Researcher: The target is a peptidyl-prolyl cis-trans isomerase from Marinilabiliales: MKKKNKKQGGSSGQNRKTSEDFLEKNLKKPEINVTESGLQYEIIKEGDGALPDPDGYVKVHQRAMLVGGKTLDDTYKNNEPMEFRLKETIEGYQEGLLMMKTGSRYKFYIPPELAWGKRGSGGRIGPNAVVIFDVSLLECW
The starting antibody Fv, with heavy (HC) and light (LC) chains each numbered sequentially: VH: QVQLVQSGAEVKKPGSSVKVSCKASGGNFKYYEISWVRQAPGQGLEWMGGIVPLLGEANYAQKFQGRVTITADESTSTAYMELSSLRSEDTAVYYCARGGYMNAENGFNYWGRGTLVTVSS VL: DIQMTQSPSTLSASVGDRVTITCRASEGISKYLAWYQQKPGKAPKLLIYKASTLQSGVPSRFSGSRSGTEFTLTISSLQPDDFATYYCQQLYENPLTFGGGTKVEIK

Predicted structure:
């Protein structure tokens, strides 16, 4: 079946190429791992606590960023960790959090197909954007 | 528990504007997309637009671009939808609905009770 | 915009019947489709998201499936509480379009 990129405009197509180039280059770094889904990650600190339940909740510090360094969110700055149900978030972040033992800090490089895809979000996350989460898993239950 | 509490019914004249509020409980307001969906009497559902408060700018269906403004106030955990230049065909129930954490791809699992806006001369 | 063609528009059924409702997308939307139930005077209620994932608290008689751009909601054995209008919605790209709805009526 042929893939159809029907709604791709200039910035959408340019973002897709930029994202593909970034992920290809990023994977060449020795500290970067990749999963079968294409999620790339770096282990900054490995904790020794429990893994999250797929149907459960997590409490995290997170710094969410775009390629190029623009920060979308930073809970570390104000010491305001947040709690959410794993199933509520984007697929790549969900997959990533499930690999983390409590006490870990990972950095995820999430391909657009595991994040906000062609749709993007809120104007700040353009179509076909890679998003980056630097996350500390504080608690799960 | 997440609850979305909407402002009360309104009766408006053609050419005027209406602003409907949607107060969310349950915390983490800025991280969740709030969307607005309307339903004219006896008709189906129509998505108007949405906002993730953390991310600032709303997205709009092209049909409503230029007439609708969607905003969020984090300090009160309240989203707003303002529709201007009202016409009789804008008579509908207006719902707010919440998606997932920075994500609407899982559909809308929380809905307000709806706000009836009647536009009549 | 992605058009969602929902069929049938109205369906008469008896308690215990197997009910099937179909939505077809005008272009590829991957798995990003939700099903909602709506009763008169009430807000919609999410039943299924990502084509086949059952929302928490929804009875297991509800199921969803996908074949290409065609999506199906199935109620394996219709219950009195299931007489309602059902909507699909694509969540692949803006605007997040809904199908026209299927009213399931008691026979």

Modeller: Every structure and binding outcome here is computed, not measured.

Researcher: The first trial is HC Y101L with M102R. Tyr101 hydrogen-bonds to target Gln62 and Glu88 and lies against Met82, Phe84, Thr89 and Tyr93; Met102 contacts target Trp116. How is the variant classified?

Modeller: As strongly affinity-reducing in the prediction. No reliable pose emerges. Losing the ring or putting charge beside target Trp116 could be responsible.

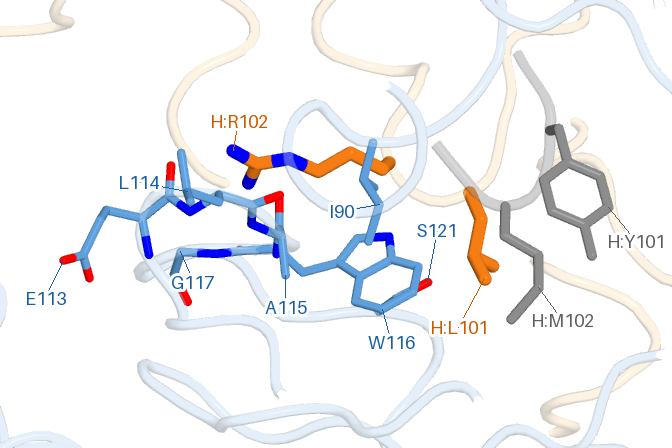
HC Y101L and M102R, laid onto the earlier pose near target Ile90, Trp116 and Ser121, with old side chains gray, new ones orange and target residues blue. The close-ups each come from a single predicted structure, whose polar contacts are dashed; the discussion ignores those that don't recur across predictions.

Researcher: Take HC Y31F with LC K31D. Tyr31 hydrogen-bonds to target Asp73 and touches Met82; Lys31 pairs with target Glu91. Is predicted binding worse?

Modeller: Yes, far worse. Phe31 keeps only target Met82, Asp31 has no stable partner, and the pose shifts. Both mutations remove a partner for a target carboxylate, which probably hurts.

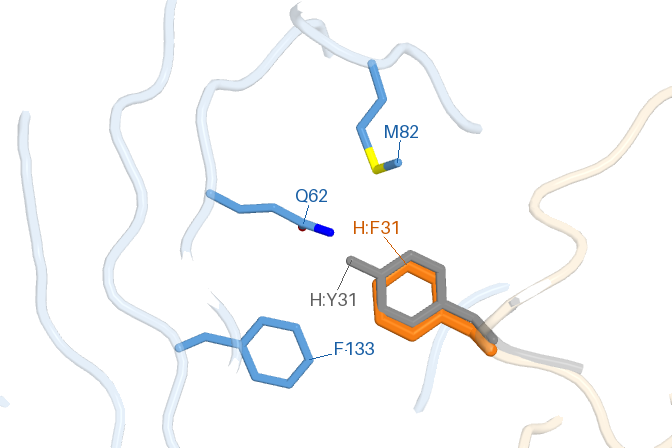
HC Y31F near target Gln62, Met82 and Phe133, with the old binder laid onto the new pose.

Researcher: Which way would HC L54R with LC K31W and N94D move binding? Leu54 touches target Asp73 and Arg124, Lys31 pairs with Glu91, and Asn94 hydrogen-bonds to Arg119.

Modeller: Sharply downward, as modelled. Arg54 and Asp94 form salt bridges with target Asp73 and Arg119, but Trp31 finds no lasting contact. The new bridges apparently cannot offset losses at target Glu91 and Arg124.

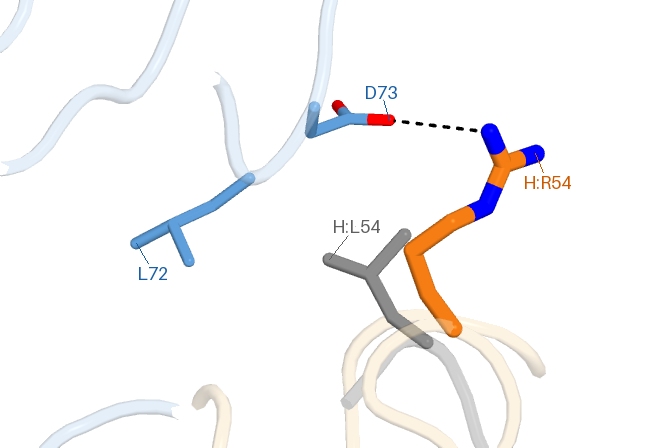
HC L54R beside target Leu72 and Asp73.

Researcher: Classify HC V52Y and M102Y with LC L96Q. Val52 grazes target Ser121, Met102 contacts Trp116, and Leu96 rests against Arg119.

Modeller: Predicted to be strongly affinity-reducing. Both tyrosines meet target Trp116, Tyr102 adds Phe133, and Gln96 keeps Arg119. Position 102 loses its backbone hydrogen bond, but the contacts hardly explain so large a drop.

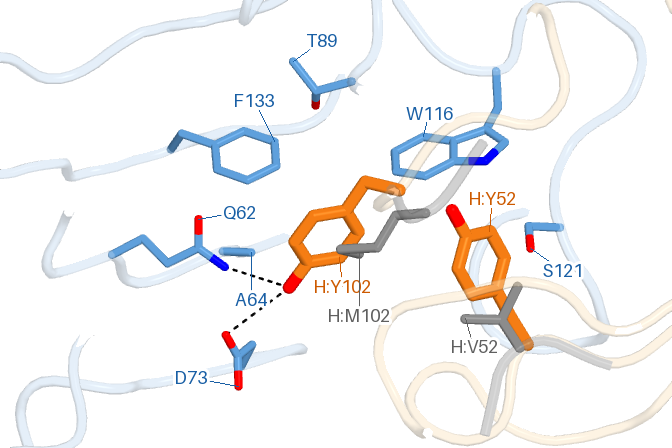
HC M102Y and V52Y around target Trp116, Ser121 and Phe133.

Researcher: Is HC V52S and Y101F with LC Y92T expected to bind worse? Val52 skims target Ser121, Tyr101 links Gln62 to the Phe84 patch, and Tyr92 touches Lys118.

Modeller: No, it is predicted to be about equivalent, so the starting design stays. Phe101 loses target Gln62 but keeps Met82, Phe84 and Glu88, while Thr92 bonds to Arg119 through the backbone. The ring may matter more than its hydroxyl.

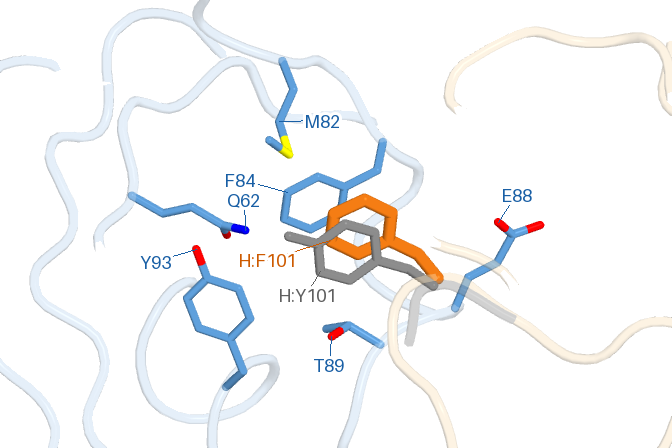
HC Y101F among target Gln62, Met82, Phe84 and Glu88.

Researcher: Where would HC Y31R with L55F move binding? Tyr31 contacts target Asp73 and Met82; Leu55 lies against Ser121, Arg124 and Ile125.

Modeller: Upward in the prediction, and both mutations carry forward. Arg31 forms a salt bridge with target Asp73 while keeping Met82, and Phe55 additionally reaches Leu72. Charge pairing and broader packing could each contribute.

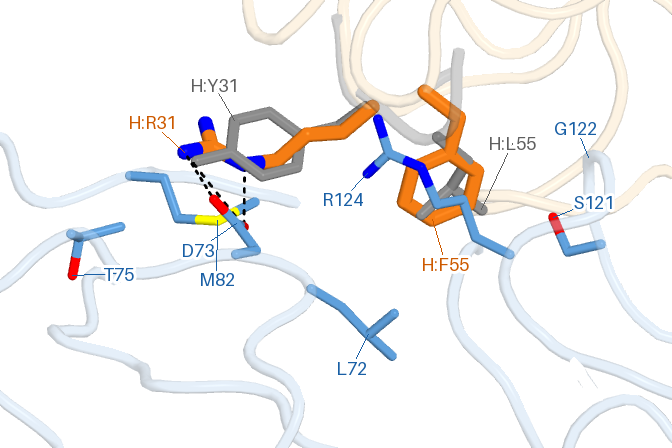
HC L55F and Y31R near target Leu72, Asp73, Met82 and Arg124.

Researcher: How would you classify HC N28L and Y101P with LC N94L? All three old residues make hydrogen bonds: Asn28 to target Glu83, Tyr101 to Gln62 and Glu88, Asn94 to Arg119.

Modeller: Affinity-reducing, by prediction. Leu28 disengages, while Pro101 and Leu94 only pack. Proline lacks a backbone NH, and HC Tyr32 and Arg98 also release target Glu88, so lost polar anchoring is a plausible cause.

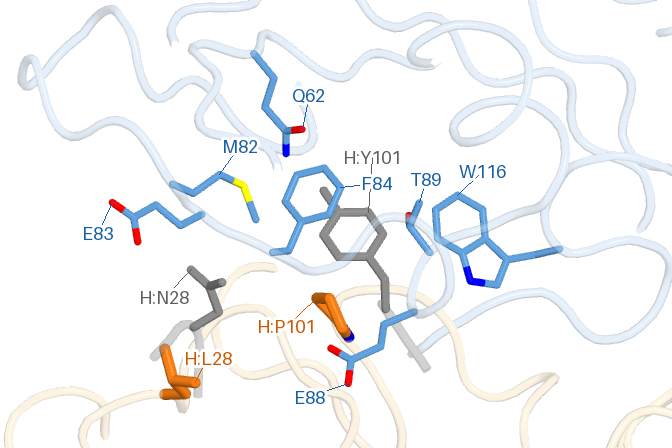
HC Y101P and N28L near target Glu83, Phe84 and Glu88.

Researcher: Does HC E105H with LC Y32R fall below the best design so far? Glu105 sits loosely by target Ile90, Glu91, Ala115 and Trp116; Tyr32 hydrogen-bonds to the Glu113 backbone.

Modeller: No, predicted binding improves, and both are kept. His105 packs against target Trp116 and bonds to its backbone and Ala115's. Arg32 bonds to the target Glu113 and Ala115 backbones and takes over Glu91 from LC Lys31. Removing an acid near Glu91 may also help.

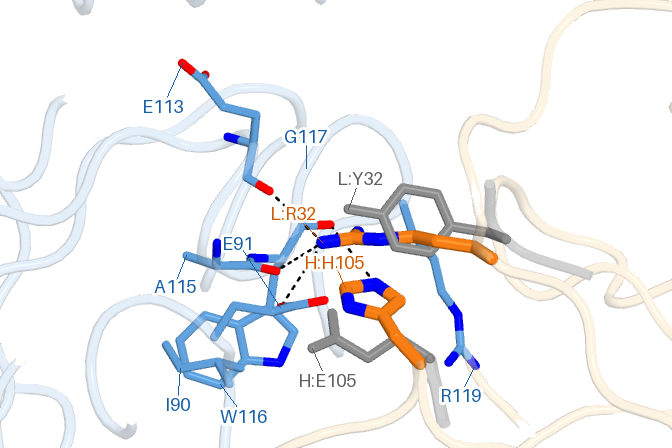
HC E105H and LC Y32R near target Glu91, Glu113, Ala115 and Trp116.

Researcher: In which direction would HC R31G with Y101M take binding? Arg31 holds target Asp73 and Met82; Tyr101 contacts Gln62, Phe84, Glu88 and Thr89.

Modeller: Downward, as computed. Gly31 only brushes target Met82. Met101 keeps Phe84 and the Glu88 backbone bond but loses Gln62. The missing salt bridge and ring are both suspects.

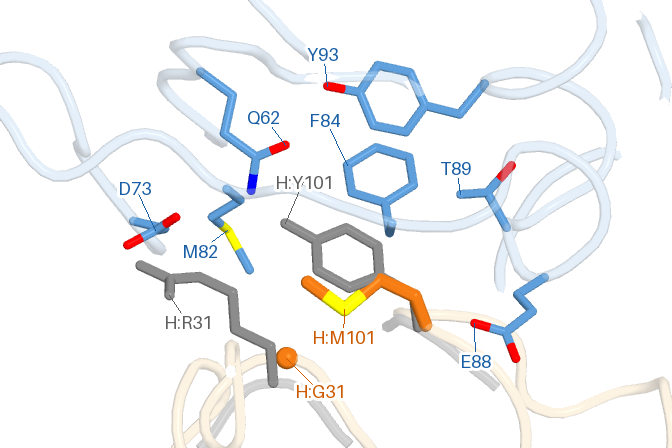
HC Y101M and R31G near target Gln62, Asp73, Met82 and Phe84.

Researcher: Classify HC E33T with LC L91Y. Glu33 forms a salt bridge with target Arg119, which Leu91 only grazes.

Modeller: Predicted affinity-reducing. Thr33 has no persistent contact and Tyr91 still only grazes target Arg119, so the lost bridge is the likelier cause.

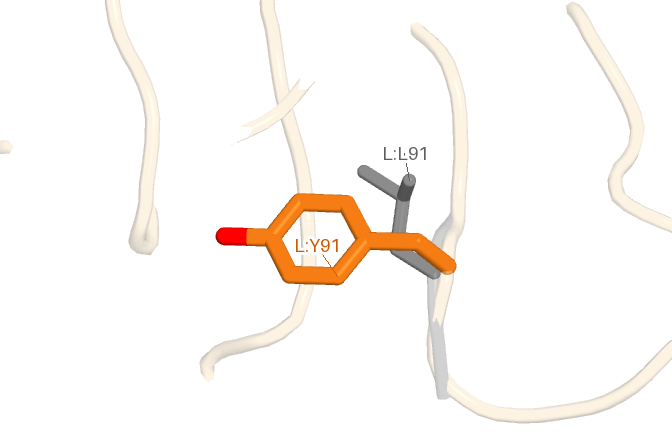
LC L91Y, with no target residue close enough to draw.

Researcher: Is HC R31N, G100Y and H105G predicted to be worse? Arg31 pairs with target Asp73, Gly100 lightly touches Glu88, and His105 holds Ala115 and Trp116.

Modeller: Yes, it is. Tyr100 gains target Phe84, but Asn31 merely skims Met82, Gly105 disengages and the pose moves. The added packing probably cannot replace the lost anchors.

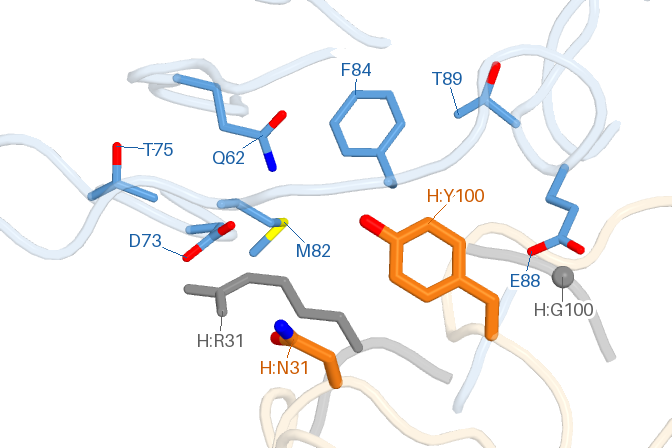
HC R31N and G100Y near target Asp73, Met82, Phe84 and Glu88.

Researcher: Which way does binding go with HC R31E and F55W plus LC R32H? Arg31 and Arg32 pair with target Asp73 and Glu91; Phe55 touches Trp116, Ser121, Arg124 and Ile125.

Modeller: Steeply downward in the model. Trp55 still packs broadly, but Glu31 retains only target Met82 and His32 loses its contacts. Both salt bridges vanish, and target Asp73 may repel Glu31.

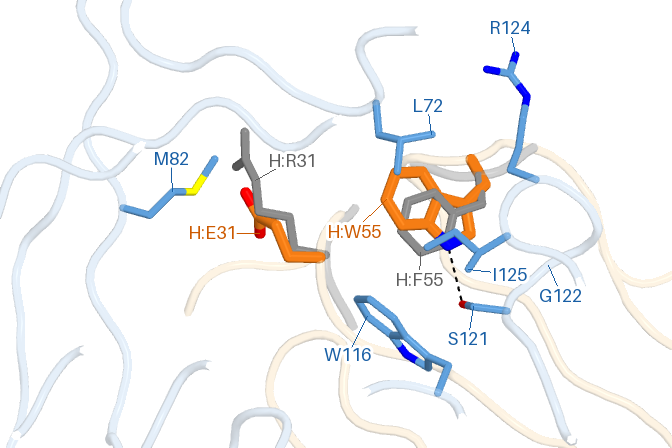
HC F55W and R31E near target Leu72, Met82, Ser121 and Arg124.

Researcher: Classify HC F55K, G100N and Y101W. Phe55 lies against target Trp116 and Ile125, Gly100 brushes Glu88, and Tyr101 contacts Gln62, Phe84 and Glu88.

Modeller: Strongly affinity-reducing, by prediction, with no dependable pose. Tryptophan may be too bulky, or lysine unsuited to the nonpolar patch, but neither is tested alone.

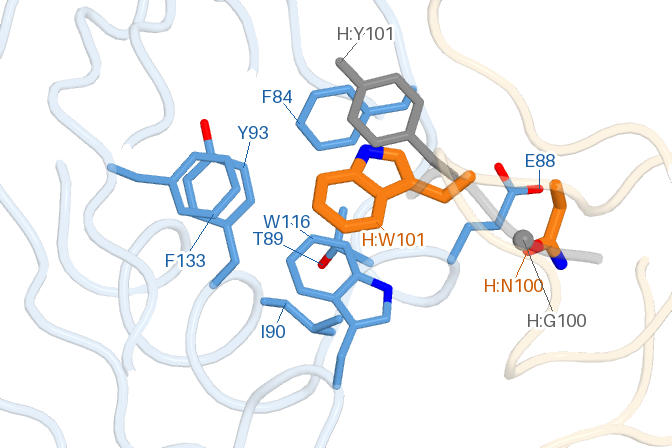
HC Y101W and G100N near target Phe84, Glu88, Thr89 and Trp116.

Researcher: Is HC N103S with LC S30N and R32Y worse than the best design so far? Asn103 contacts target Glu88, Thr89 and Ile90, Ser30 has no regular partner, and Arg32 holds Glu91, Glu113 and Ala115.

Modeller: No, it is predicted to be better, and all three stay. Ser103 keeps target Glu88 and Thr89, Asn30 remains unengaged, and the restored Tyr32 hydrogen-bonds to Glu91. LC Lys31 regains Glu91 and HC Ala104 meets target Trp116. Serine may let the loop settle, though no mutation is isolated.

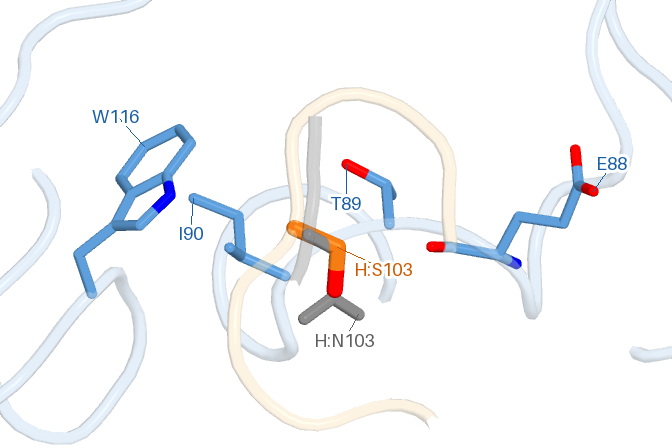
HC N103S beside target Glu88, Thr89, Ile90 and Trp116.

Researcher: Which design is best overall?

Modeller: That one, with far better predicted binding than the start. It carries HC Y31R, L55F, N103S and E105H, plus LC S30N: VH: QVQLVQSGAEVKKPGSSVKVSCKASGGNFKRYEISWVRQAPGQGLEWMGGIVPLFGEANYAQKFQGRVTITADESTSTAYMELSSLRSEDTAVYYCARGGYMSAHNGFNYWGRGTLVTVSS VL: DIQMTQSPSTLSASVGDRVTITCRASEGINKYLAWYQQKPGKAPKLLIYKASTLQSGVPSRFSGSRSGTEFTLTISSLQPDDFATYYCQQLYENPLTFGGGTKVEIK

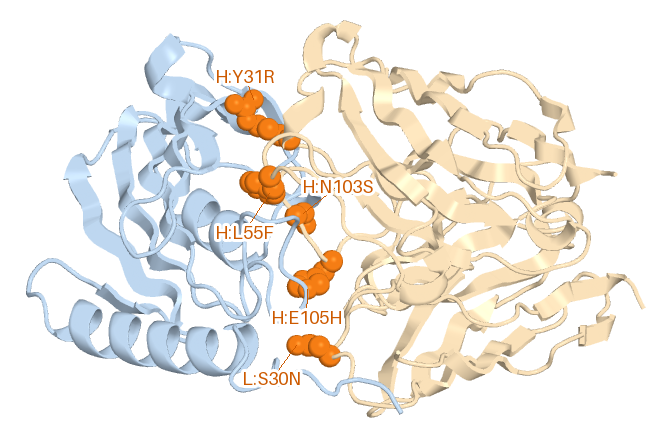
The final complex, target pale blue and binder pale orange, with side chains that differ from the start as orange spheres.

Researcher: What does this target want from a binder?

Modeller: The predictions favor matched charges: HC Arg31 for target Asp73, HC Arg98 for Glu88, LC Lys31 and Lys50 for Glu91, and HC Glu33 for Arg119. They favor tyrosine, or perhaps phenylalanine, at HC 101 against target Phe84, with its backbone bond to Glu88 intact. Around target Trp116 they favor packing from HC Phe55, Met102 and His105, with a small polar Ser103 nearby.

Since the mutations come in groups, the cautions are inferences: avoid acids at position 31 of either chain, stripping those salt bridges, nonaromatic residues or tryptophan at HC 101, and crowding target Trp116 with extra tyrosines.